Mutating a nanobody against a MoaD/ThiS family protein

A leucine in a surface loop, ringed by binder side chains, marks this site on the target, a MoaD/ThiS family protein from Rhodospirillales. Every structure and outcome here reflects a computer model's view of the interface, not a measurement.

Target sequence: MASATVKLYASLSDYLPPGTKANAVKVLLPSDEATVEAILAQFNVPMEQCHLVLLNGLFIAPSHRADCTVADGDTVAAWPPVAGG

Starting nanobody: QVQLQESGGGLVQPGGSLRLSCAASGFTVSDHSMGWFRQAPGKEREFVAASFASIGWTNYADSVKGRFTISTDNAKNTVYLQMNSLNSGDTAVYYCAAAVLDTSGREPPRYRMYWGQGTQVTVSS

A model of the two together, with the target as the first chain:
Amino acid sequence: MASATVKLYASLSDYLPPGTKANAVKVLLPSDEATVEAILAQFNVPMEQCHLVLLNGLFIAPSHRADCTVADGDTVAAWPPVAGG
Amino acid sequence: QVQLQESGGGLVQPGGSLRLSCAASGFTVSDHSMGWFRQAPGKEREFVAASFASIGWTNYADSVKGRFTISTDNAKNTVYLQMNSLNSGDTAVYYCAAAVLDTSGREPPRYRMYWGQGTQVTVSS
Repeated sequence: MASATVKLYASLSDYLPPGTKANAVKVLLPSDEATVEAILAQFNVPMEQCHLVLLNGLFIAPSHRADCTVADGDTVAAWPPVAGG
Repeated sequence: QVQLQESGGGLVQPGGSLRLSCAASGFTVSDHSMGWFRQAPGKEREFVAASFASIGWTNYADSVKGRFTISTDNAKNTVYLQMNSLNSGDTAVYYCAAAVLDTSGREPPRYRMYWGQGTQVTVSS
């Protein structure tokens, strides 16, 4: 079964299951066409609260999230908007 | 077709410097997320550095911050990794990677990770 790791930081960690370690949850990929946006939606994270999204450390623009494939062993990380300072 | 070709690896003494190059074809590097990864023997591949040059974004692993710099030469369609103050923990095969739209005919087209073949960096003693 193909799987990826999802990491949600700062206030987005509230969307993780209780007891999650290291802000990271492994998710099963439903197909080889699973996208960054679809994977994040599994946690009910609103896309407007995802300011920064990385795939394996690489920046994925908001306009590409629905079209960027997540593969076996990938990590998707998301951060919310940061207040100035 | 998307291709990434790393070069510039070699043997270097501790404290020394190397610059790795990743020449890309099939896409424009400044408009894409580019990254460097490395894999030491017996370990999993780990993230080193990433950039998205057209928006001025960079990201570095904590273990290399202040020592490594990622940069881009748009005229040569090439991404660099300048590695300074090298130590034995930096010994690894270094890989260039990019997130690029797959135009091979799969529908709908998707952005995918593409990888180079790697270049060996060895920091002696």

Numbering is sequential along each chain, not by an antibody scheme. The leucine is target L58, contacted by binder S33, F37, A50 and M113. The binder's CDR2 loop covers neighbouring F59, while CDR3 reaches target D32, E33, H64 and D67 to T69. Each candidate is made from, and compared with, the baseline, the best design so far. All mutations are in the binder.

Q: H32 in CDR1 has no lasting contact with the target. What does H32N do?

A: Computed binding goes up, and H32N enters the baseline. N32 makes no stable contact either, so the contacts do not explain the gain.

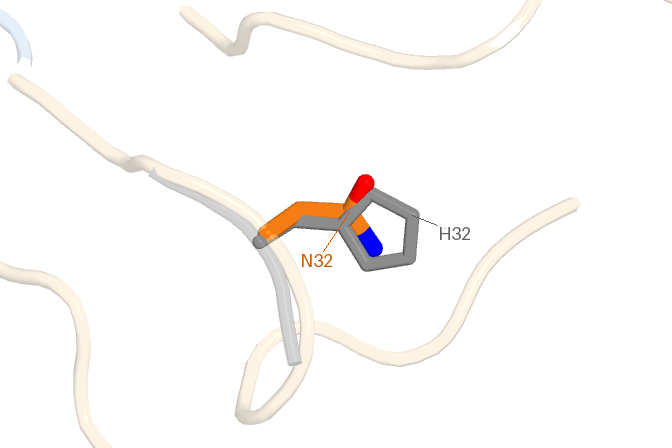
H32N, with the old side chain gray and the new one orange; target residues, blue in other close-ups, are too distant to appear. Only one of the repeated predictions is pictured each time, with dashes for its possible hydrogen bonds; the text goes by what most predictions agree on, which may be fewer bonds.

Q: G35 in CDR1 grazes target L58, and P109 in CDR3 grazes target D67. What happens with G35Q plus P109F?

A: The pair comes out far behind in the prediction, with no reliable placement on the target. Glutamine may crowd L58, but neither mutation is tested alone.

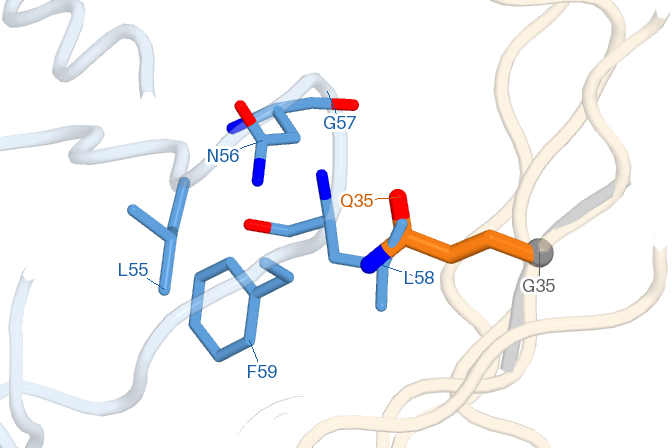
G35Q overlaid on the baseline pose, with target L55 to F59.

Q: W57 in CDR2 lies against target L54 and F59. How does W57L fare?

A: Computed binding goes down sharply, and the model finds no convincing complex. Leucine is hydrophobic too, but probably cannot span the patch that the broad tryptophan ring covers.

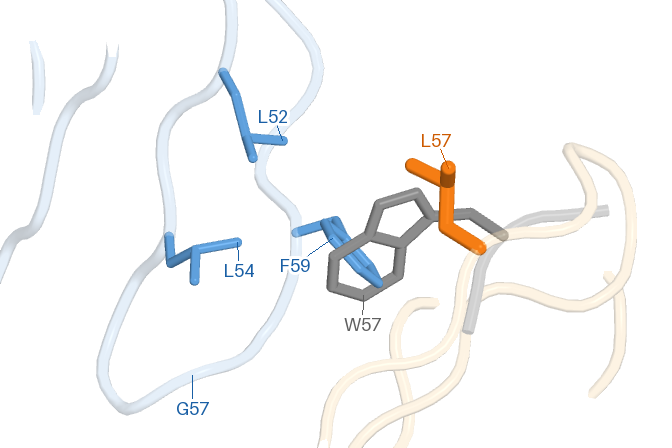
W57L with target L52, L54, G57 and F59.

Q: F52 in CDR2 rests on target F59. What is the effect of F52I?

A: The predicted effect is strongly negative, and the binding position becomes uncertain. Isoleucine branches at its beta carbon, next to the backbone, and may lack the reach or shape to meet F59.

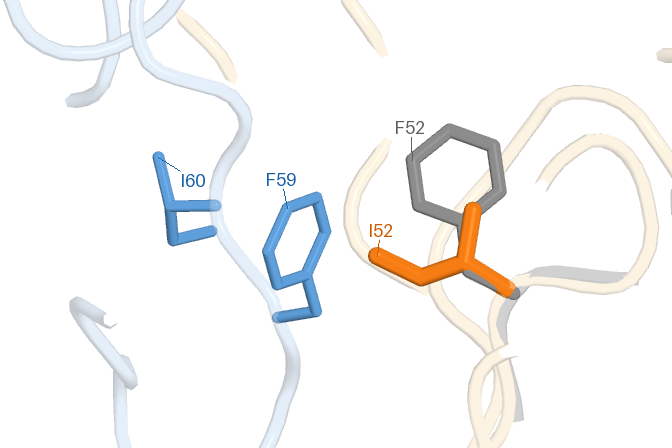
F52I overlaid on the baseline pose, with target F59 and I60.

Q: What about F52M together with Y111R? F52 contacts target F59. Y111 in CDR3 touches target H64, D67 and C68, hydrogen-bonds to H64, and pairs its backbone with D67 and T69.

A: This candidate is superior by the score, and both mutations join H32N in the baseline. M52 still meets F59, and R111 keeps the hydrogen bonds and the packing on H64 and C68, though not on D67. Flexible methionine plausibly moulds to the ring, and arginine may suit the acidic surroundings, but the credit cannot be divided.

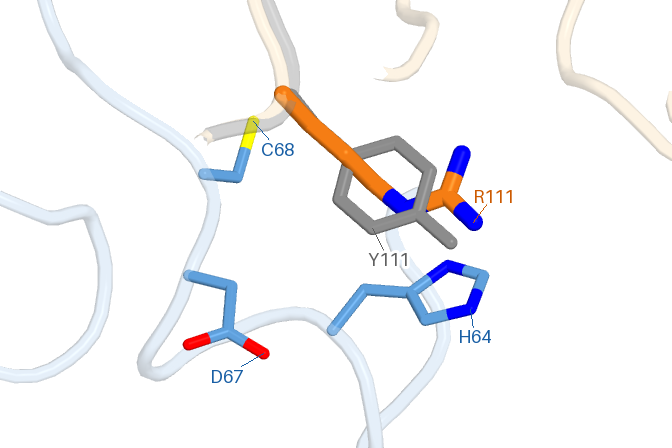
Y111R with target H64, D67 and C68.

Q: S33 in CDR1 sits against target L58 and hydrogen-bonds to the backbone of F59. What follows from S33I?

A: Computed binding drops steeply, leaving no dependable pose. Isoleucine has no hydroxyl for that bond and is probably too bulky here.

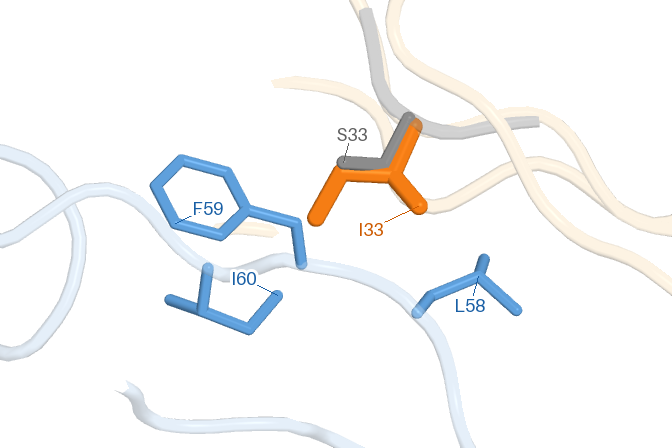
S33I overlaid on the baseline pose, with target L58, F59 and I60.

Q: R112 in CDR3 only brushes target D32 and T69. How does R112Y compare?

A: It is far inferior by the score, and the model cannot place the binder with confidence. Such light contacts do not explain the loss. The arginine may support the loop's shape or supply useful charge.

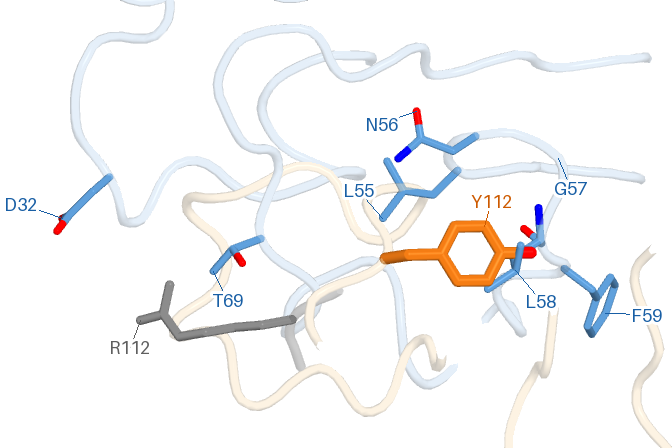
R112Y overlaid on the baseline pose, with target D32, L55 to F59 and T69.

Q: R111 contacts target H64 and C68, hydrogen-bonds to H64, and makes backbone bonds with D67 and T69. What does R111M change?

A: The prediction is about level, so the baseline keeps R111. M111 loses the bond to H64 but retains the packing and backbone bonds, while binder R110 gains a hydrogen bond to the backbone of target E33. A long, flexible side chain appears sufficient in this baseline, even without charge.

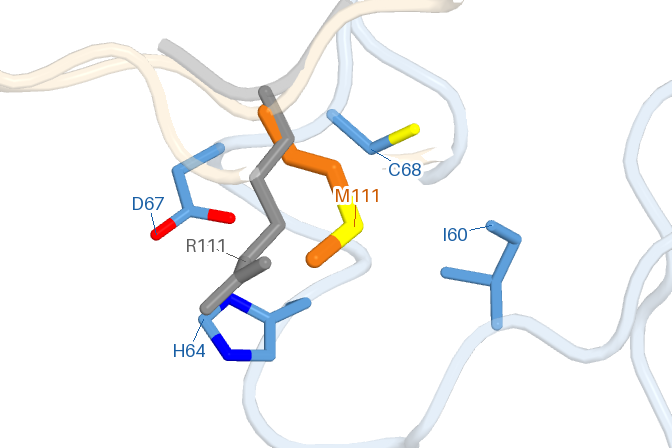
R111M with target I60, H64, D67 and C68.

Q: A50 in CDR2 presses on target L58. Where does A50V land?

A: It lands far behind in the prediction, without a trustworthy pose. Alanine likely fills the available space already, so two more methyl groups would push L58 away.

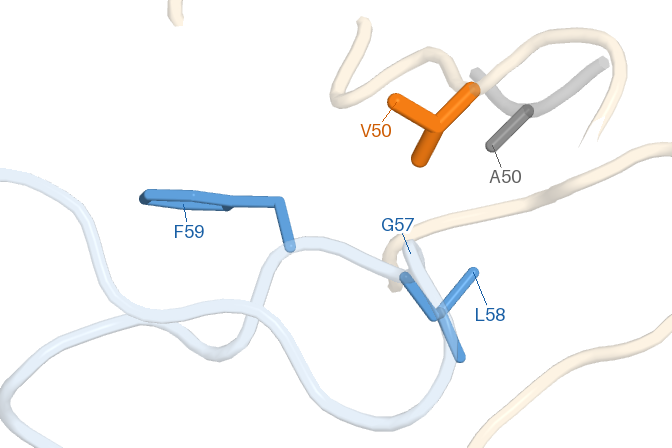
A50V with target G57, L58 and F59.

Q: G35 lightly touches target L58, and M113 in CDR3 lies against L55 and L58. What do G35P and M113T do together?

A: Their predicted effect is strongly negative, and no clear binding arrangement emerges. Proline could distort the backbone, and threonine could leave the leucines less covered. Either or both may be responsible.

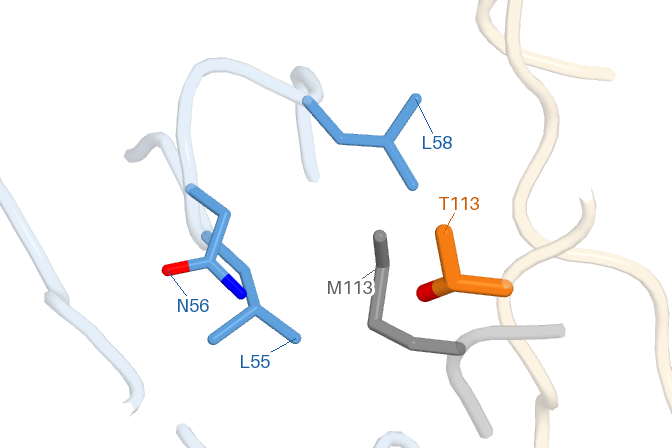
M113T with target L55, N56 and L58.

Q: A97, at the start of CDR3, just reaches target L58. What comes of A97S?

A: Computed binding is essentially unchanged, and A97 stays. Serine makes the same marginal contact, probably because it is nearly the same size.

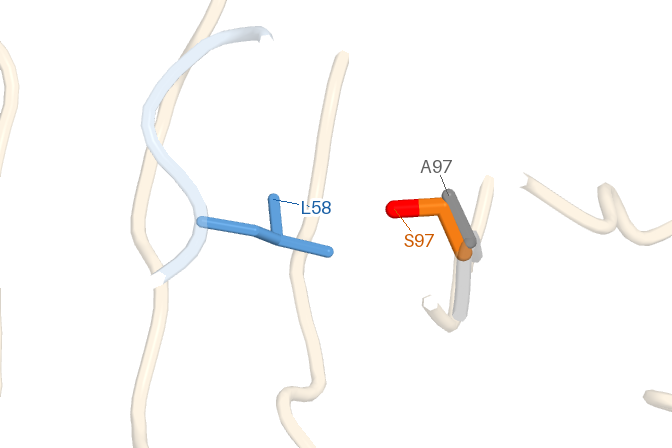
A97S with target L58.

Q: A99 in CDR3 skims target L58 and I60. What does A99V do?

A: It comes out ahead in the prediction and is added to the baseline. V99 now packs against both residues, suggesting that it fills a hydrophobic gap. Elsewhere, binder R111 gains a salt bridge with target D67, and binder M113 gains contact with target N56. The contrast with A50V suggests that extra bulk pays only where there is room for it.

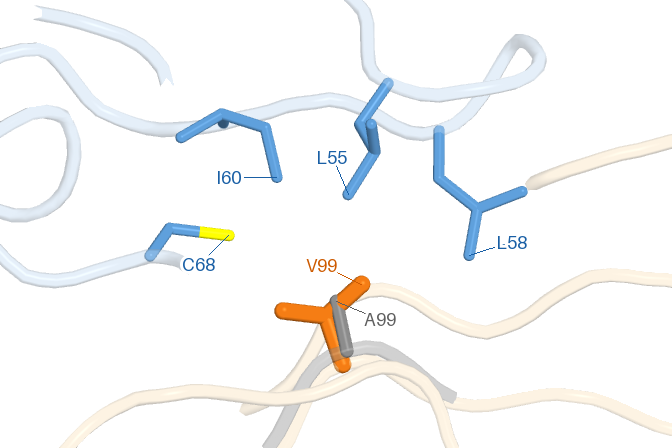
A99V with target L55, L58, I60 and C68.

Q: S33 still touches target L58 and bonds to the backbone of F59. How does S33T fare?

A: Computed binding goes down, so serine remains. T33 keeps both interactions and adds packing on F59. Binder F47 gains contact with L58, but binder V99 loses it. The extra methyl group seems to shift the fit around L58, so a hydroxyl alone is apparently not enough.

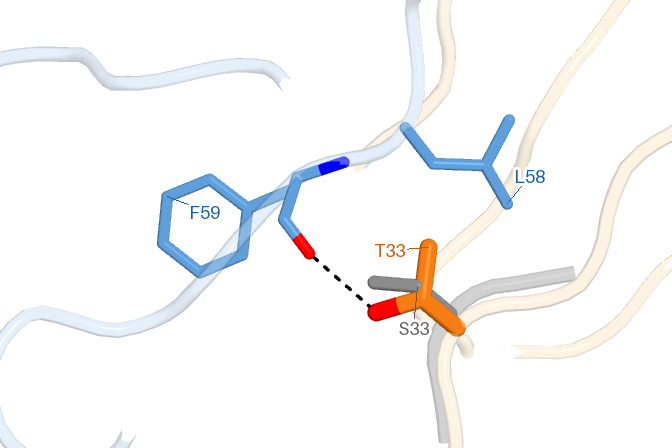
S33T with target L58 and F59.

Q: P109 has only glancing contact with target D67. What is the effect of P109L?

A: The predicted effect is roughly neutral, and the baseline keeps proline. L109 is just as peripheral. Binder P108 gains contact with target E33, while target T69 loses its packing with R110 and one hydrogen bond from the R111 backbone. This tolerance casts suspicion on G35Q in the earlier pair, although leucine is not phenylalanine.

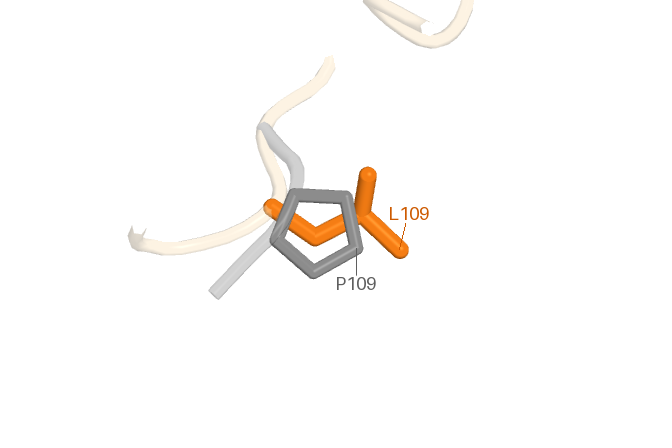
P109L, with no target residue near enough to draw.

Q: G35 sits at the edge of target L58, and W57 covers target L54 and F59. What happens with G35Y plus W57Y?

A: The candidate is much inferior by the score and has no well-defined pose. Tyrosine may be too large at 35, too small at 57, or both.

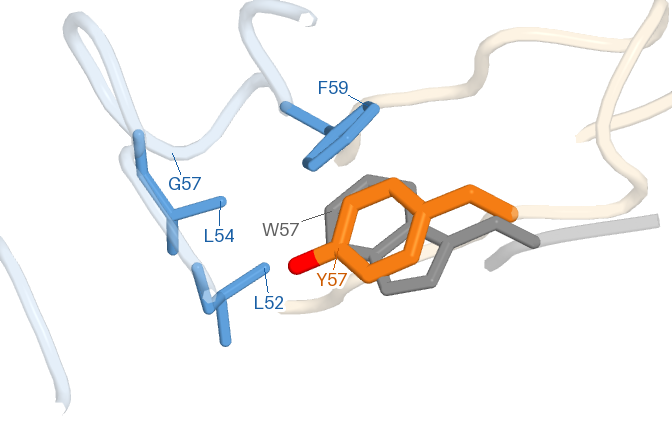
W57Y with target L52, L54, G57 and F59.

Q: What about G35E with R111H? G35 grazes target L58. R111 contacts target H64, D67 and C68, with hydrogen bonds to H64, D67 and T69 and a salt bridge to D67.

A: Computed binding falls a long way, and the model settles on no reliable complex. Glutamate may bury a charge beside L58, and the shorter, mostly neutral histidine would probably lose the salt bridge. The two effects cannot be separated.

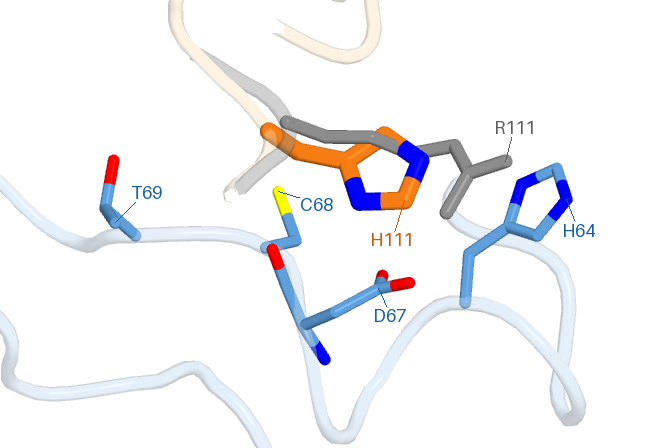
R111H overlaid on the baseline pose, with target H64, D67, C68 and T69.

Q: With R111 making those same contacts, what does R111I do alone?

A: It comes out far behind in the prediction. I111 keeps the backbone bonds and the packing on target H64, D67 and C68, but loses the H64 hydrogen bond and the salt bridge. Binder R110 forms its own bridge to D67 and loses contact with target T35. Because uncharged methionine is tolerated, beta branching is a plausible cause, although that comparison uses an earlier baseline without the R111 salt bridge.

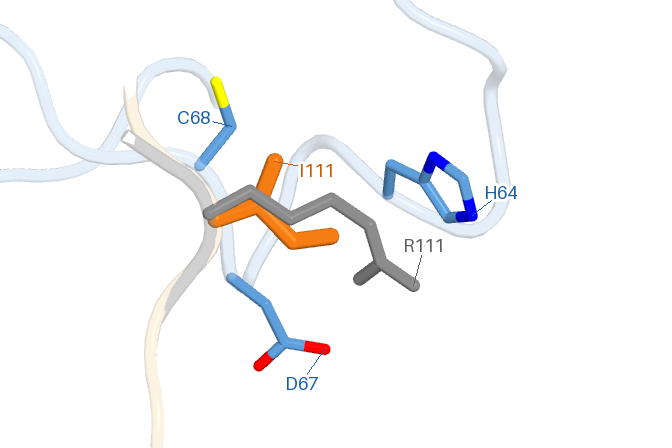
R111I with target H64, D67 and C68.

The best design carries H32N, F52M, A99V and Y111R. It is far superior to the start by the score, and its interface is predicted with confidence.

Final sequence: QVQLQESGGGLVQPGGSLRLSCAASGFTVSDNSMGWFRQAPGKEREFVAASMASIGWTNYADSVKGRFTISTDNAKNTVYLQMNSLNSGDTAVYYCAAVVLDTSGREPPRRRMYWGQGTQVTVSS

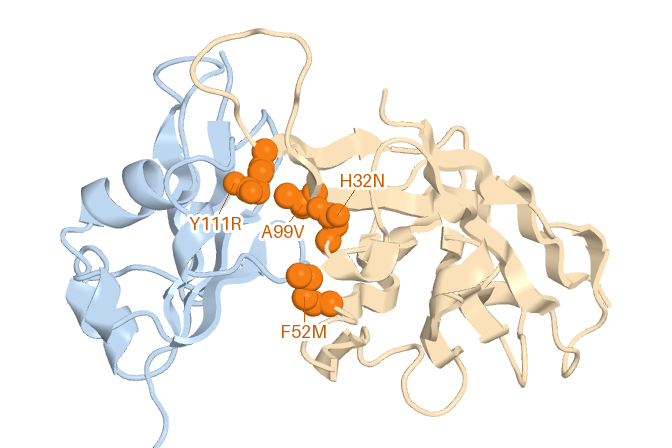
The final complex, with the target pale blue, the binder pale orange and the side chains that differ from the start as orange spheres.

The predictions favor a close hydrophobic fit around target L58, F59 and I60. On the binder, that means small S33 and A50, valine at 99, and F37 and M113 against L58, with M52, I55 and the broad W57 over F59. Binder S33 and N59 add hydrogen bonds to this loop's backbone.

In CDR3, they favor a long side chain at 111, such as arginine, lying along target H64 and C68 while its backbone pairs with D67 and T69. Binder R106, R110 and R111 complement the acidic target residues D32, E33 and D67. Binder N32 and R112 are also preferred, despite little or no direct contact.

They argue against beta-branched side chains at binder positions 33, 50, 52 and 111, and against shrinking W57. G35 is safest left alone, since every candidate that replaces it falls far behind in the prediction, though each also carries a second mutation.